# A nanobody interface on a Roadblock/LC7 domain

The binder covers a mixed surface of helix, strand and loop on a Roadblock/LC7 domain-containing protein from Nitrososphaerota. It is a nanobody of 120 residues, numbered sequentially along the chain, as is the target. All structures and binding effects described here are computed, and none has been measured.

Target sequence: MNHQQLIDTIMNNDKNIRFTTICNMVGDIEVTGQSEGIEKFLTTEETKENLESAAQAWLHARKTIAKKIGKGLYTLTAYEKLKRVTVPLEDGFLLLATMDNTCDQTQTIDGILKLVHNHA

Starting nanobody: EVQLVESGGGLVQAGGSLRLSCAASGFTFSINSMTWYRQAPGKEREWVAAINRRGRTAYADSVKGRFTISRDNSKNTVYLQMNSLKPEDTAVYYCNVNVQLSEDRYRGYWGQGTQVTVSS

The predicted pose of the binder on its target:
Amino acid sequence: MNHQQLIDTIMNNDKNIRFTTICNMVGDIEVTGQSEGIEKFLTTEETKENLESAAQAWLHARKTIAKKIGKGLYTLTAYEKLKRVTVPLEDGFLLLATMDNTCDQTQTIDGILKLVHNHA
Amino acid sequence: EVQLVESGGGLVQAGGSLRLSCAASGFTFSINSMTWYRQAPGKEREWVAAINRRGRTAYADSVKGRFTISRDNSKNTVYLQMNSLKPEDTAVYYCNVNVQLSEDRYRGYWGQGTQVTVSS
């Protein structure tokens, strides 16, 4: 899977997406994409810590919950200033995307999932 | 200049063990995650194991329980202990680091690889 191409496609497909990144399961960032003119809320270190936490949560769920109710598809966390989605990729990486609170979150999440599935 | 030099590969019978080393220079080793990949003939390069700056590890399902990644920051070296080797572990093993060049840019650096061949 070409991760830079996936990031670029996601960002171009939906302008409500503020920031997208792909990391491995220890939170090591491989690629990022940022919408132009969008205020950054987190530093790079804060982003790394956030990714490490998200990756750990996915590894834990894979060992426990997924064995009984199937693999996890995505997570959504809504904050006062934005929404965050994480998606496990078929190659063992993790995608994180943030979006504006004013977007249609269902439509945006479905678009991301479709692009991830088609890129696999 | 970033340099990664893998060593420790070779020919081993199924069930055997090897320890790979990756000597690193040209970047601040202690604050970066280090990752092992492998590429078998005719296949895409695949992620194997990663270790972050805090010592947290993650493994591909195919090697979990058999491989152990570790690091020695005093020697700028990352290791991959490979136990219970199988013919399907035959591949060139690569060391990788993703170095942050700027706030929004990362660049991956790779070693030349070390061949591991597991005979049945």

On the target, a loop presents Asn24, Met25, Val26, Asp28 and Ile29 and leads into a strand bearing Glu30, Thr32 and Gln34. Lys40 lies in another loop, ahead of a helical face that carries Thr44, Glu45, Lys48, Glu49, Glu52 and Gln56. Gly92 and Phe93 lie by the nanobody's framework. Each design adds mutations to the template, the best sequence so far, and is compared with it.

## CDR2 and CDR3 across the site

Tyrosine in place of Ala50, together with leucine in place of Tyr106, is predicted to weaken binding greatly. In the template, Ala50 of CDR2 rests against target Val26, and Tyr106 of CDR3 lies on target Ile29 and Thr32. The design yields no reliable bound structure. Crowding at Val26 and loss of the aromatic ring are both plausible causes, but cannot be separated.

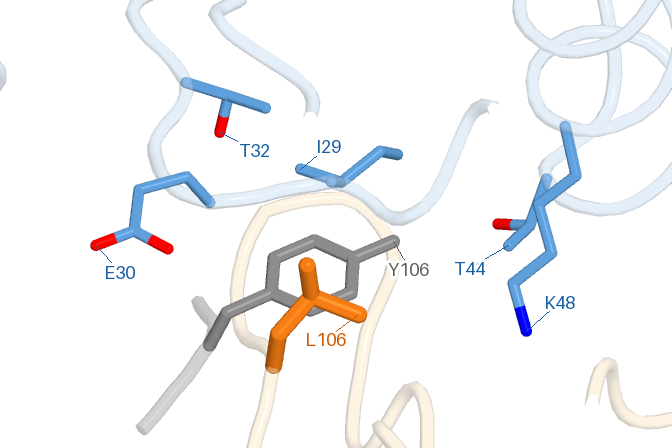
Leucine in place of Tyr106 near target Ile29, Thr32 and Thr44, with the old side chain gray, the new one orange and target residues blue. These views use one predicted model apiece and draw its polar contacts as dashes; only those that persist from model to model count as bonds in the text.

With tyrosines in place of both Arg53 and Ala58, the predicted hold on the target loosens sharply. The salt bridge from Arg53 to target Glu45 disappears, and Tyr53 finds no lasting partner. Where Ala58 touches target Met25, the larger Tyr58 reaches Val26 and Gln56. The binder shifts, gaining framework contacts with target Gly92 and Met25 but losing those of Ser33 with Asp28, Asn52 with Val26 and Arg54 with Glu49. The added bulk may displace CDR2.

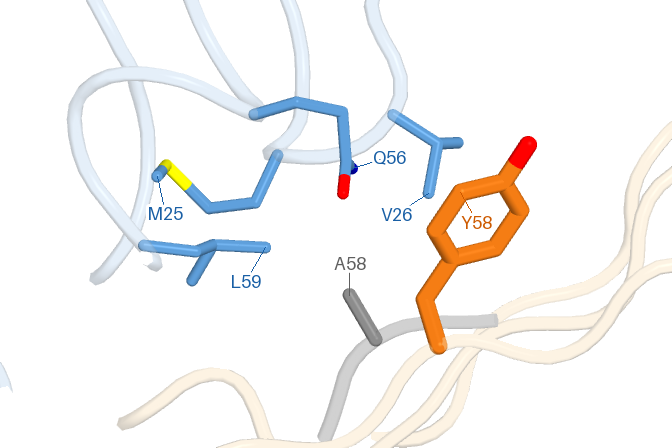
Tyrosine in place of Ala58, with target Met25, Val26, Gln56 and Leu59.

Phenylalanine in place of Tyr106 probably impairs binding, according to the prediction. The ring stays on target Ile29 but no longer meets Thr32, which suggests that it sits less snugly without its hydroxyl in this template. The starting sequence is retained.

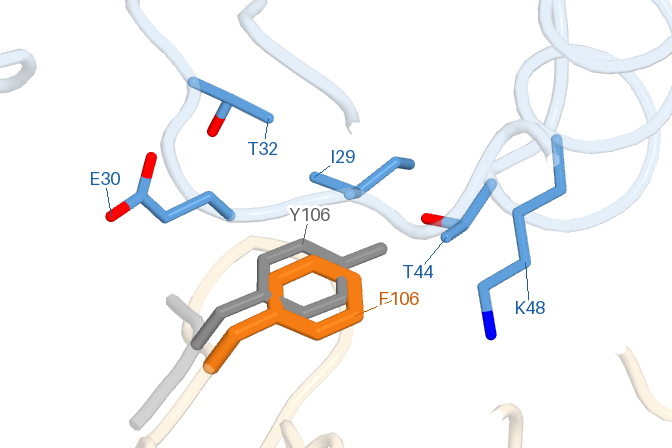
Phenylalanine in place of Tyr106, with target Ile29, Thr32 and Thr44.

Taken alone, aspartate in place of Asn52 is expected to bind the target far less tightly than the template. Binder Asn52 lies against target Val26, whereas the aspartate design cannot be placed with confidence. The two side chains are similar in shape, so the likely problem is a negative charge, with no hydrogen to donate, close to target Glu52.

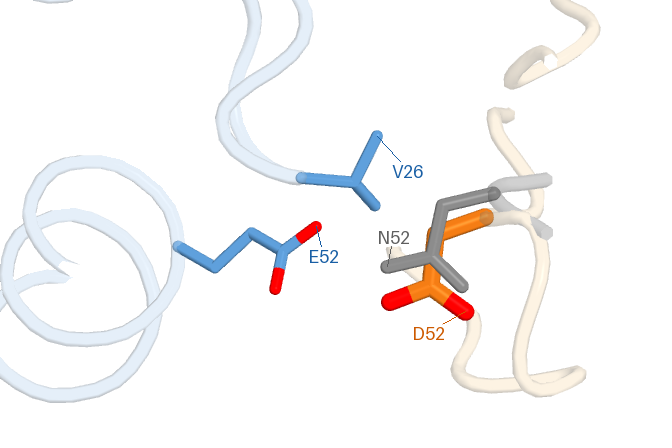
Aspartate in place of binder Asn52, with target Val26 and Glu52.

Glutamine in place of Arg54, combined with isoleucine in place of Glu103, appears highly detrimental to predicted binding. In the template, Arg54 pairs with target Glu49 and Glu52, while Glu103 lies along target Lys40 and pairs with its charge. The design removes complementary charges from both loops and has no dependable pose, leaving each mutation's share unknown.

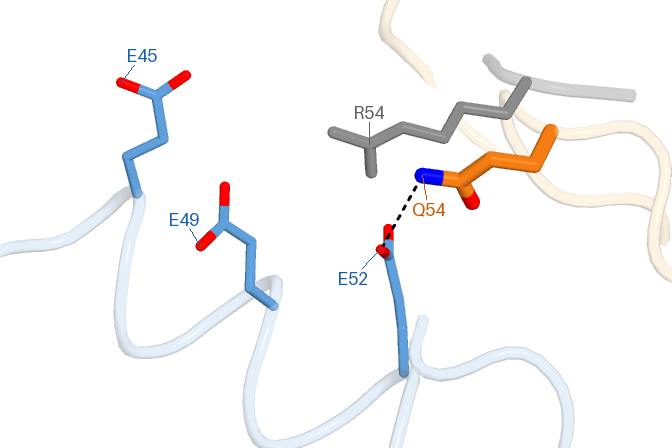
Glutamine in place of Arg54, with target Glu45, Glu49 and Glu52.

## Polar contacts with the target's strand and loops

With asparagine in place of Asp104, the modelled grip on the target tightens. The backbone hydrogen bond to target Thr32 persists, but the salt bridge to Lys40 goes, as does a hydrogen bond from binder Arg56 to target Gln56. These losses do not explain the gain, although shedding a negative charge may suit a largely acidic site. This design becomes the template.

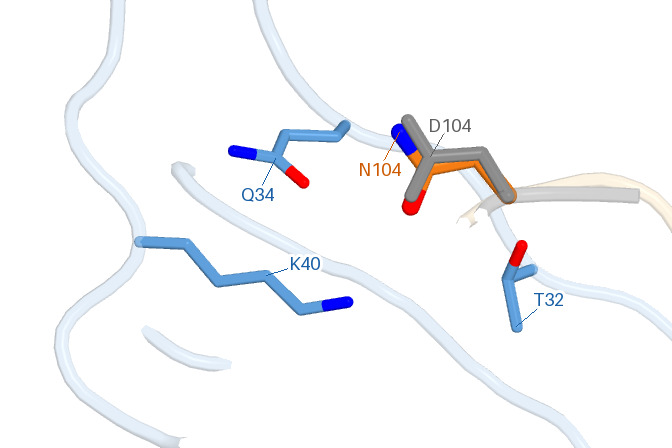
Asparagine in place of Asp104, with target Thr32, Gln34 and Lys40.

Arginine in place of Asn98, along with glutamate in place of Gln100, greatly weakens predicted binding. Asn98 hydrogen-bonds to target Asp28, and Gln100 only grazes Thr44 and Lys48 in this template. The new charges look complementary to Asp28 and Lys48, yet no credible complex forms in the calculation. Arginine may be too long for the space, though the glutamate could also contribute.

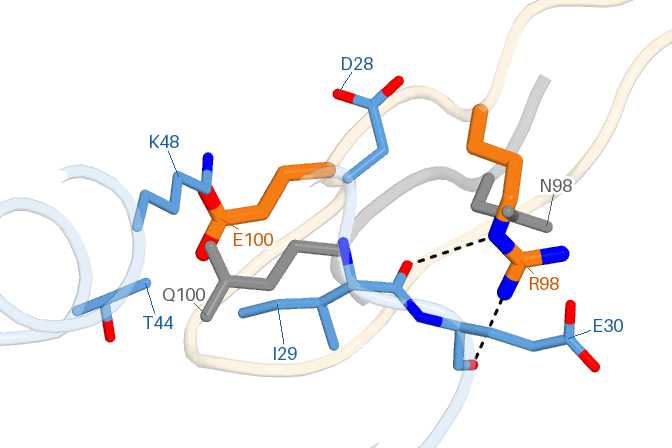
Arginine in place of Asn98 and glutamate in place of Gln100, with target Asp28, Thr44 and Lys48.

With valine in place of Asn52, the computed hold loosens greatly. In the current template, the asparagine both lies against target Val26 and hydrogen-bonds to its backbone. Valine keeps only the nonpolar contact, and a new one between binder Trp47 and target Met25 does not compensate. Together with the aspartate result, this suggests a need for a neutral hydrogen-bond donor.

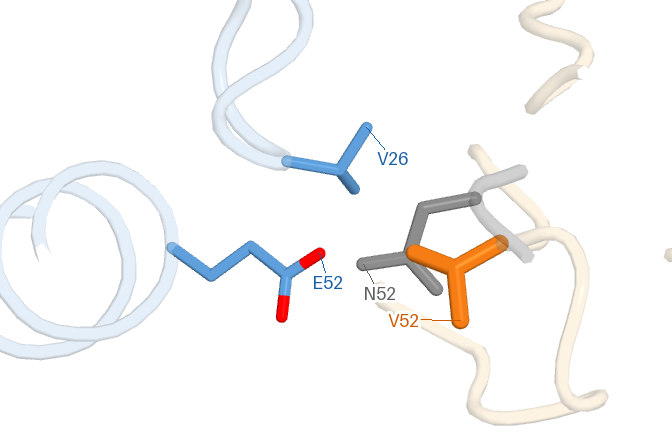
Valine in place of binder Asn52, with target Val26 and Glu52.

## The helical face and the Ile29 patch

Serine in place of Arg53, paired with phenylalanine in place of Tyr106, is predicted to improve binding. Arg53 bridges to target Glu45 and Glu52, whereas Ser53 has no persistent contact. Phe106 keeps the tyrosine's contacts with target Ile29 and Thr32 and adds Thr44. Binder Asn52 gains a hydrogen bond to target Glu52, and Arg56 settles against Val26 and Glu52, although Arg54 loses Glu49.

Phenylalanine alone is unfavorable in the starting sequence, so its effect may depend on its neighbors, or the serine may drive the gain. Neither mutation is isolated here, and both pass into the new template.

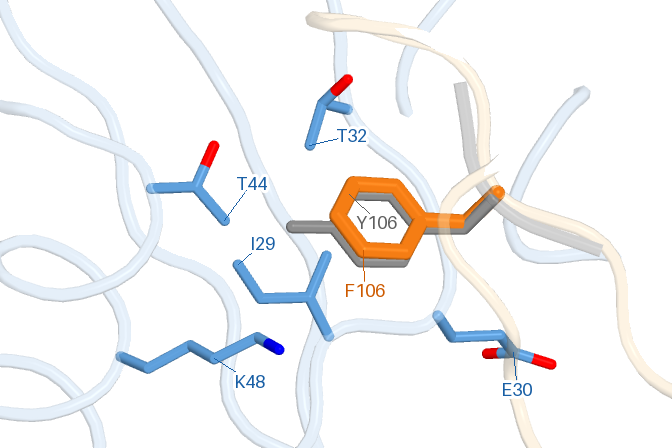
Phenylalanine in place of Tyr106, with target Ile29, Thr32 and Thr44.

Taken alone, tyrosine in place of Arg54 is expected to bind much less tightly than the template. The salt bridge to target Glu52 is lost, and the ring makes no stable contact. Binder Asn52 also loses its hydrogen bond to the Val26 backbone, Arg56 leaves Val26, and Asp61 parts from target Arg62. The positive charge at position 54 seems to anchor CDR2 on the acidic helix.

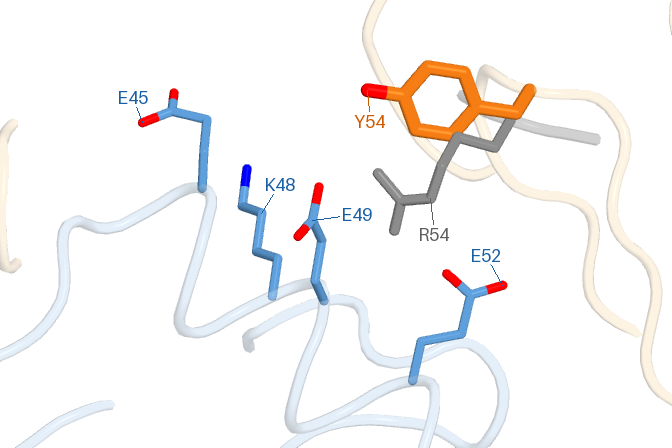
Tyrosine in place of Arg54, with target Glu45, Lys48, Glu49 and Glu52.

Threonine in place of Phe106 appears strongly detrimental to modelled binding. It trades the ring's packing on target Ile29, Thr32 and Thr44 for a hydrogen bond to the Glu30 backbone. Elsewhere, binder Thr35 loses its bond to Asn24, Gln100 its bond to Thr44, and Arg56 its contact with Val26. A small polar side chain probably leaves too much of this patch uncovered.

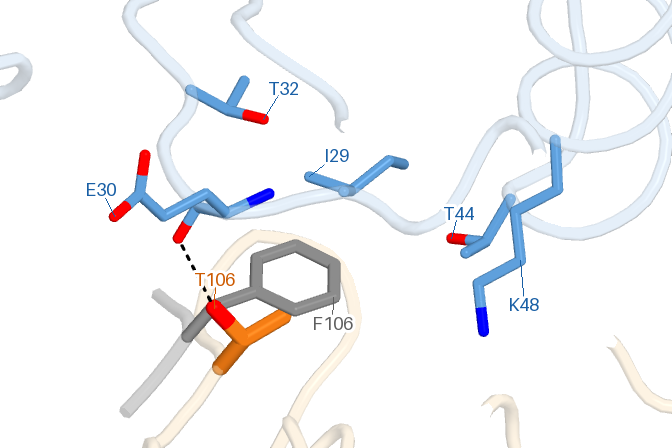
Threonine in place of Phe106, with target Ile29, Glu30, Thr32 and Thr44.

## Around target Asp28 and Asn24

With glycine in place of Asn98, the predicted grip loosens severely. Glycine has no side chain to hydrogen-bond with target Asp28, and the binder has no well-defined position. The lost bond is a likely cause, perhaps compounded by greater flexibility at the base of CDR3.

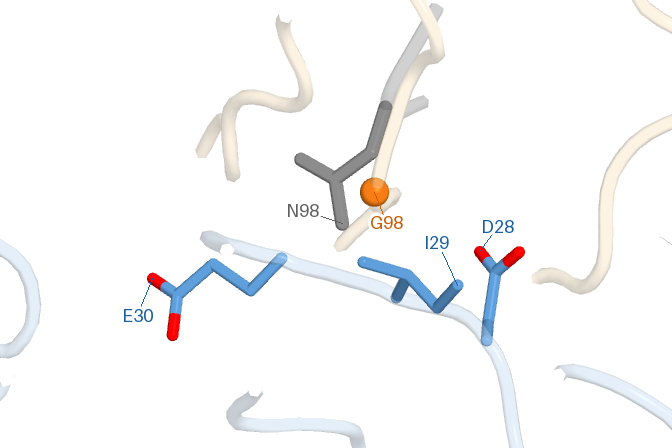
Glycine in place of Asn98, with target Asp28, Ile29 and Glu30.

Aspartate in place of Asn98 greatly weakens computed binding, again without a trustworthy pose. It preserves the asparagine's size but sets a carboxylate where an amide donates a hydrogen bond to target Asp28, so repulsion is likely. All the replacements at this position are consistent with a need for a compact, neutral donor.

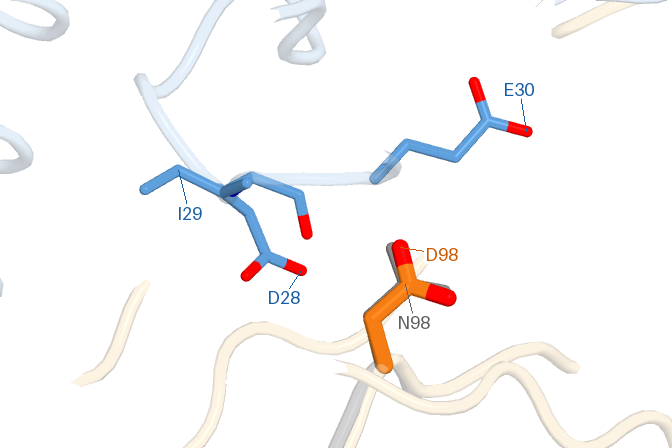
Aspartate in place of Asn98, with target Asp28, Ile29 and Glu30.

With leucine in place of Thr35, the expected hold loosens greatly. This CDR1 threonine hydrogen-bonds to target Asn24, while leucine only presses against Asn24 and Val26, and the binder moves. Ser33 and Asn98 form new hydrogen bonds with target Asp28, and Trp47 reaches Leu59, but Ser33 loses its packing on Asp28 and Asn52 leaves Val26. The larger, nonpolar side chain seems to push the loops out of register.

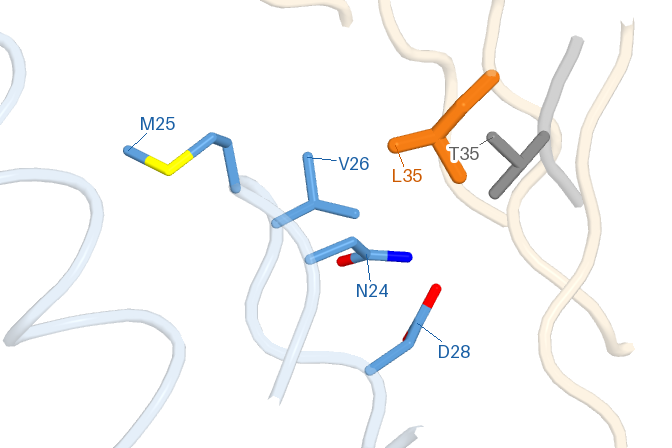
Leucine in place of Thr35, with target Asn24, Met25, Val26 and Asp28.

Alanine in place of Ser33 probably improves binding, by the prediction. Both residues rest against target Asp28, so the contacts do not account for the difference. The serine makes no hydrogen bond to the target in the template, and removing its hydroxyl may lower the cost of burying it. Ala33 is carried into the template.

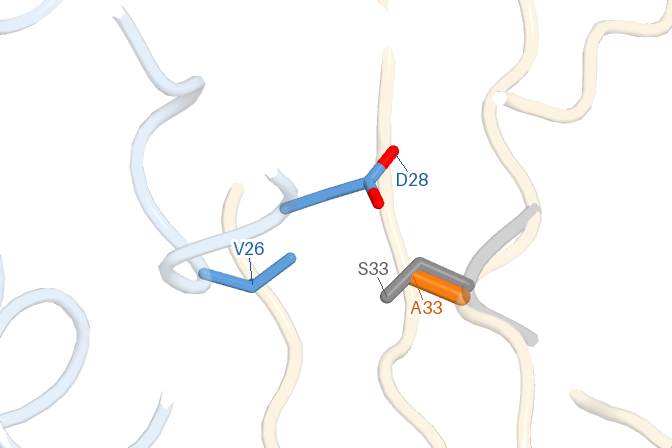
Alanine in place of Ser33, with target Val26 and Asp28.

## The CDR2 strands and the CDR3 tip

Taken alone, methionine in place of Ile51 may well bind the target about as tightly as the template, by computation. Either hydrophobic residue makes only glancing contact with target Val26, which suggests that this side chain has little part in the interface. The template keeps Ile51.

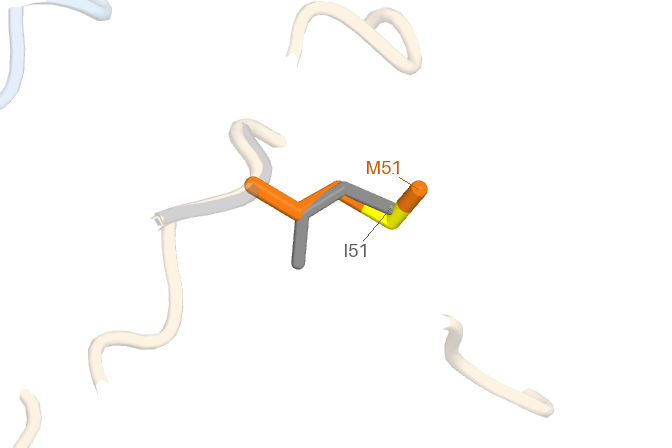
Methionine in place of Ile51, with no target residue close enough to be drawn.

Isoleucine in place of Thr57, together with leucine in place of Asn104, appears inconsequential for predicted binding. Thr57 only brushes target Val26 and Gln56, and isoleucine brushes Val26 alone. Leu104 keeps the backbone hydrogen bond to target Thr32 but exchanges the asparagine's bond to Lys40 for packing on Gln34. Binder Glu103 also loses its backbone bond to Lys40. Gains and losses may roughly cancel, and neither mutation is adopted.

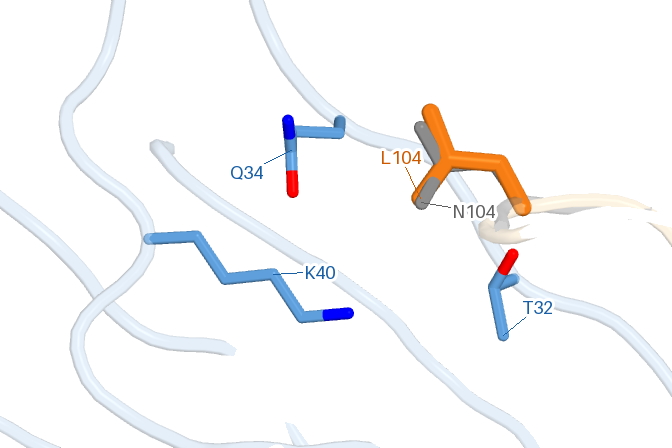
Leucine in place of Asn104, with target Thr32, Gln34 and Lys40.

With isoleucine in place of Ala50 and leucine in place of Arg54, the modelled grip loosens drastically. No convincing pose remains to replace the contact of Ala50 with target Val26 or the salt bridge of Arg54 with Glu52. Since an uncharged residue at position 54 is very costly even alone, the design cannot establish whether bulk at position 50 adds to the damage.

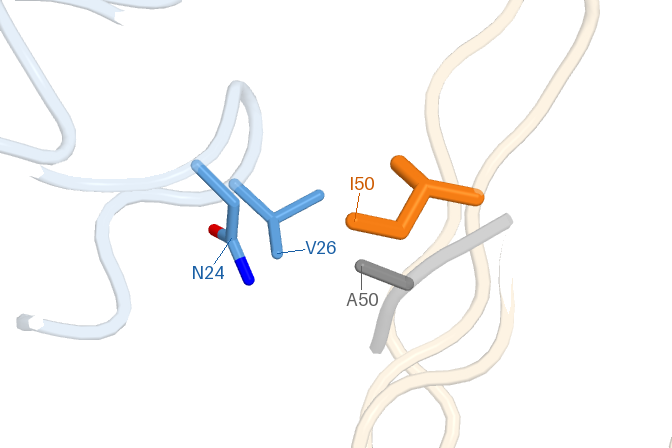
Isoleucine in place of Ala50, with target Asn24 and Val26.

## What the target favors

The best design has alanine in place of Ser33, serine in place of Arg53, asparagine in place of Asp104 and phenylalanine in place of Tyr106. It is predicted to bind far better than the starting nanobody, with a confidently modelled interface.

Final nanobody: EVQLVESGGGLVQAGGSLRLSCAASGFTFSINAMTWYRQAPGKEREWVAAINSRGRTAYADSVKGRFTISRDNSKNTVYLQMNSLKPEDTAVYYCNVNVQLSENRFRGYWGQGTQVTVSS

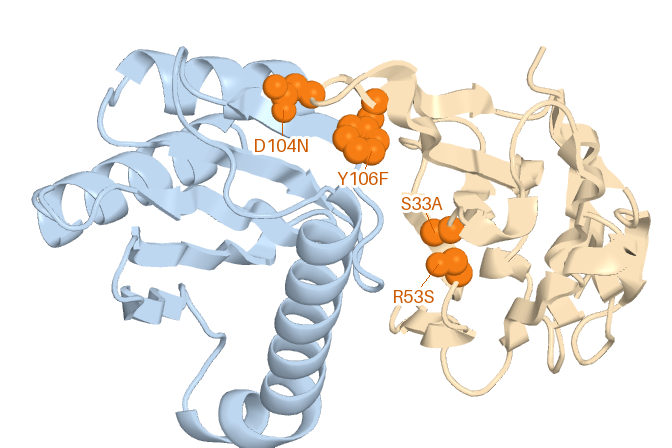
The whole final complex, with the target pale blue, the binder pale orange and the side chains that differ from the start as orange spheres.

The predictions favor compact, neutral hydrogen-bonding side chains along the target's Asn24 to Asp28 loop: binder Thr35 for Asn24, Asn52 for the Val26 backbone and Asn98 for Asp28. Alanine suits position 33 beside them. Alanines also remain at positions 50 and 58, against target Val26 and Met25, although larger residues there are tested only alongside other mutations.

On the helix, the predictions favor arginine at binder position 54 facing target Glu52, supported by Arg56, whereas position 53 can do without its charge. In CDR3, they favor an aromatic ring at position 106 over target Ile29 and Thr32, with Gln100 retained at Thr44 and Glu103 at Lys40. Position 104 holds target Thr32 through its backbone and does better with asparagine than aspartate. Positions 51 and 57 seem tolerant of the modest changes tried.

The changes to avoid, on these predictions, are negative charge at binder positions 52 and 98, nonpolar replacements for the hydrogen bonds at 35 and 52, loss of the side chain at 98 or the charge at 54, and a small polar residue at 106.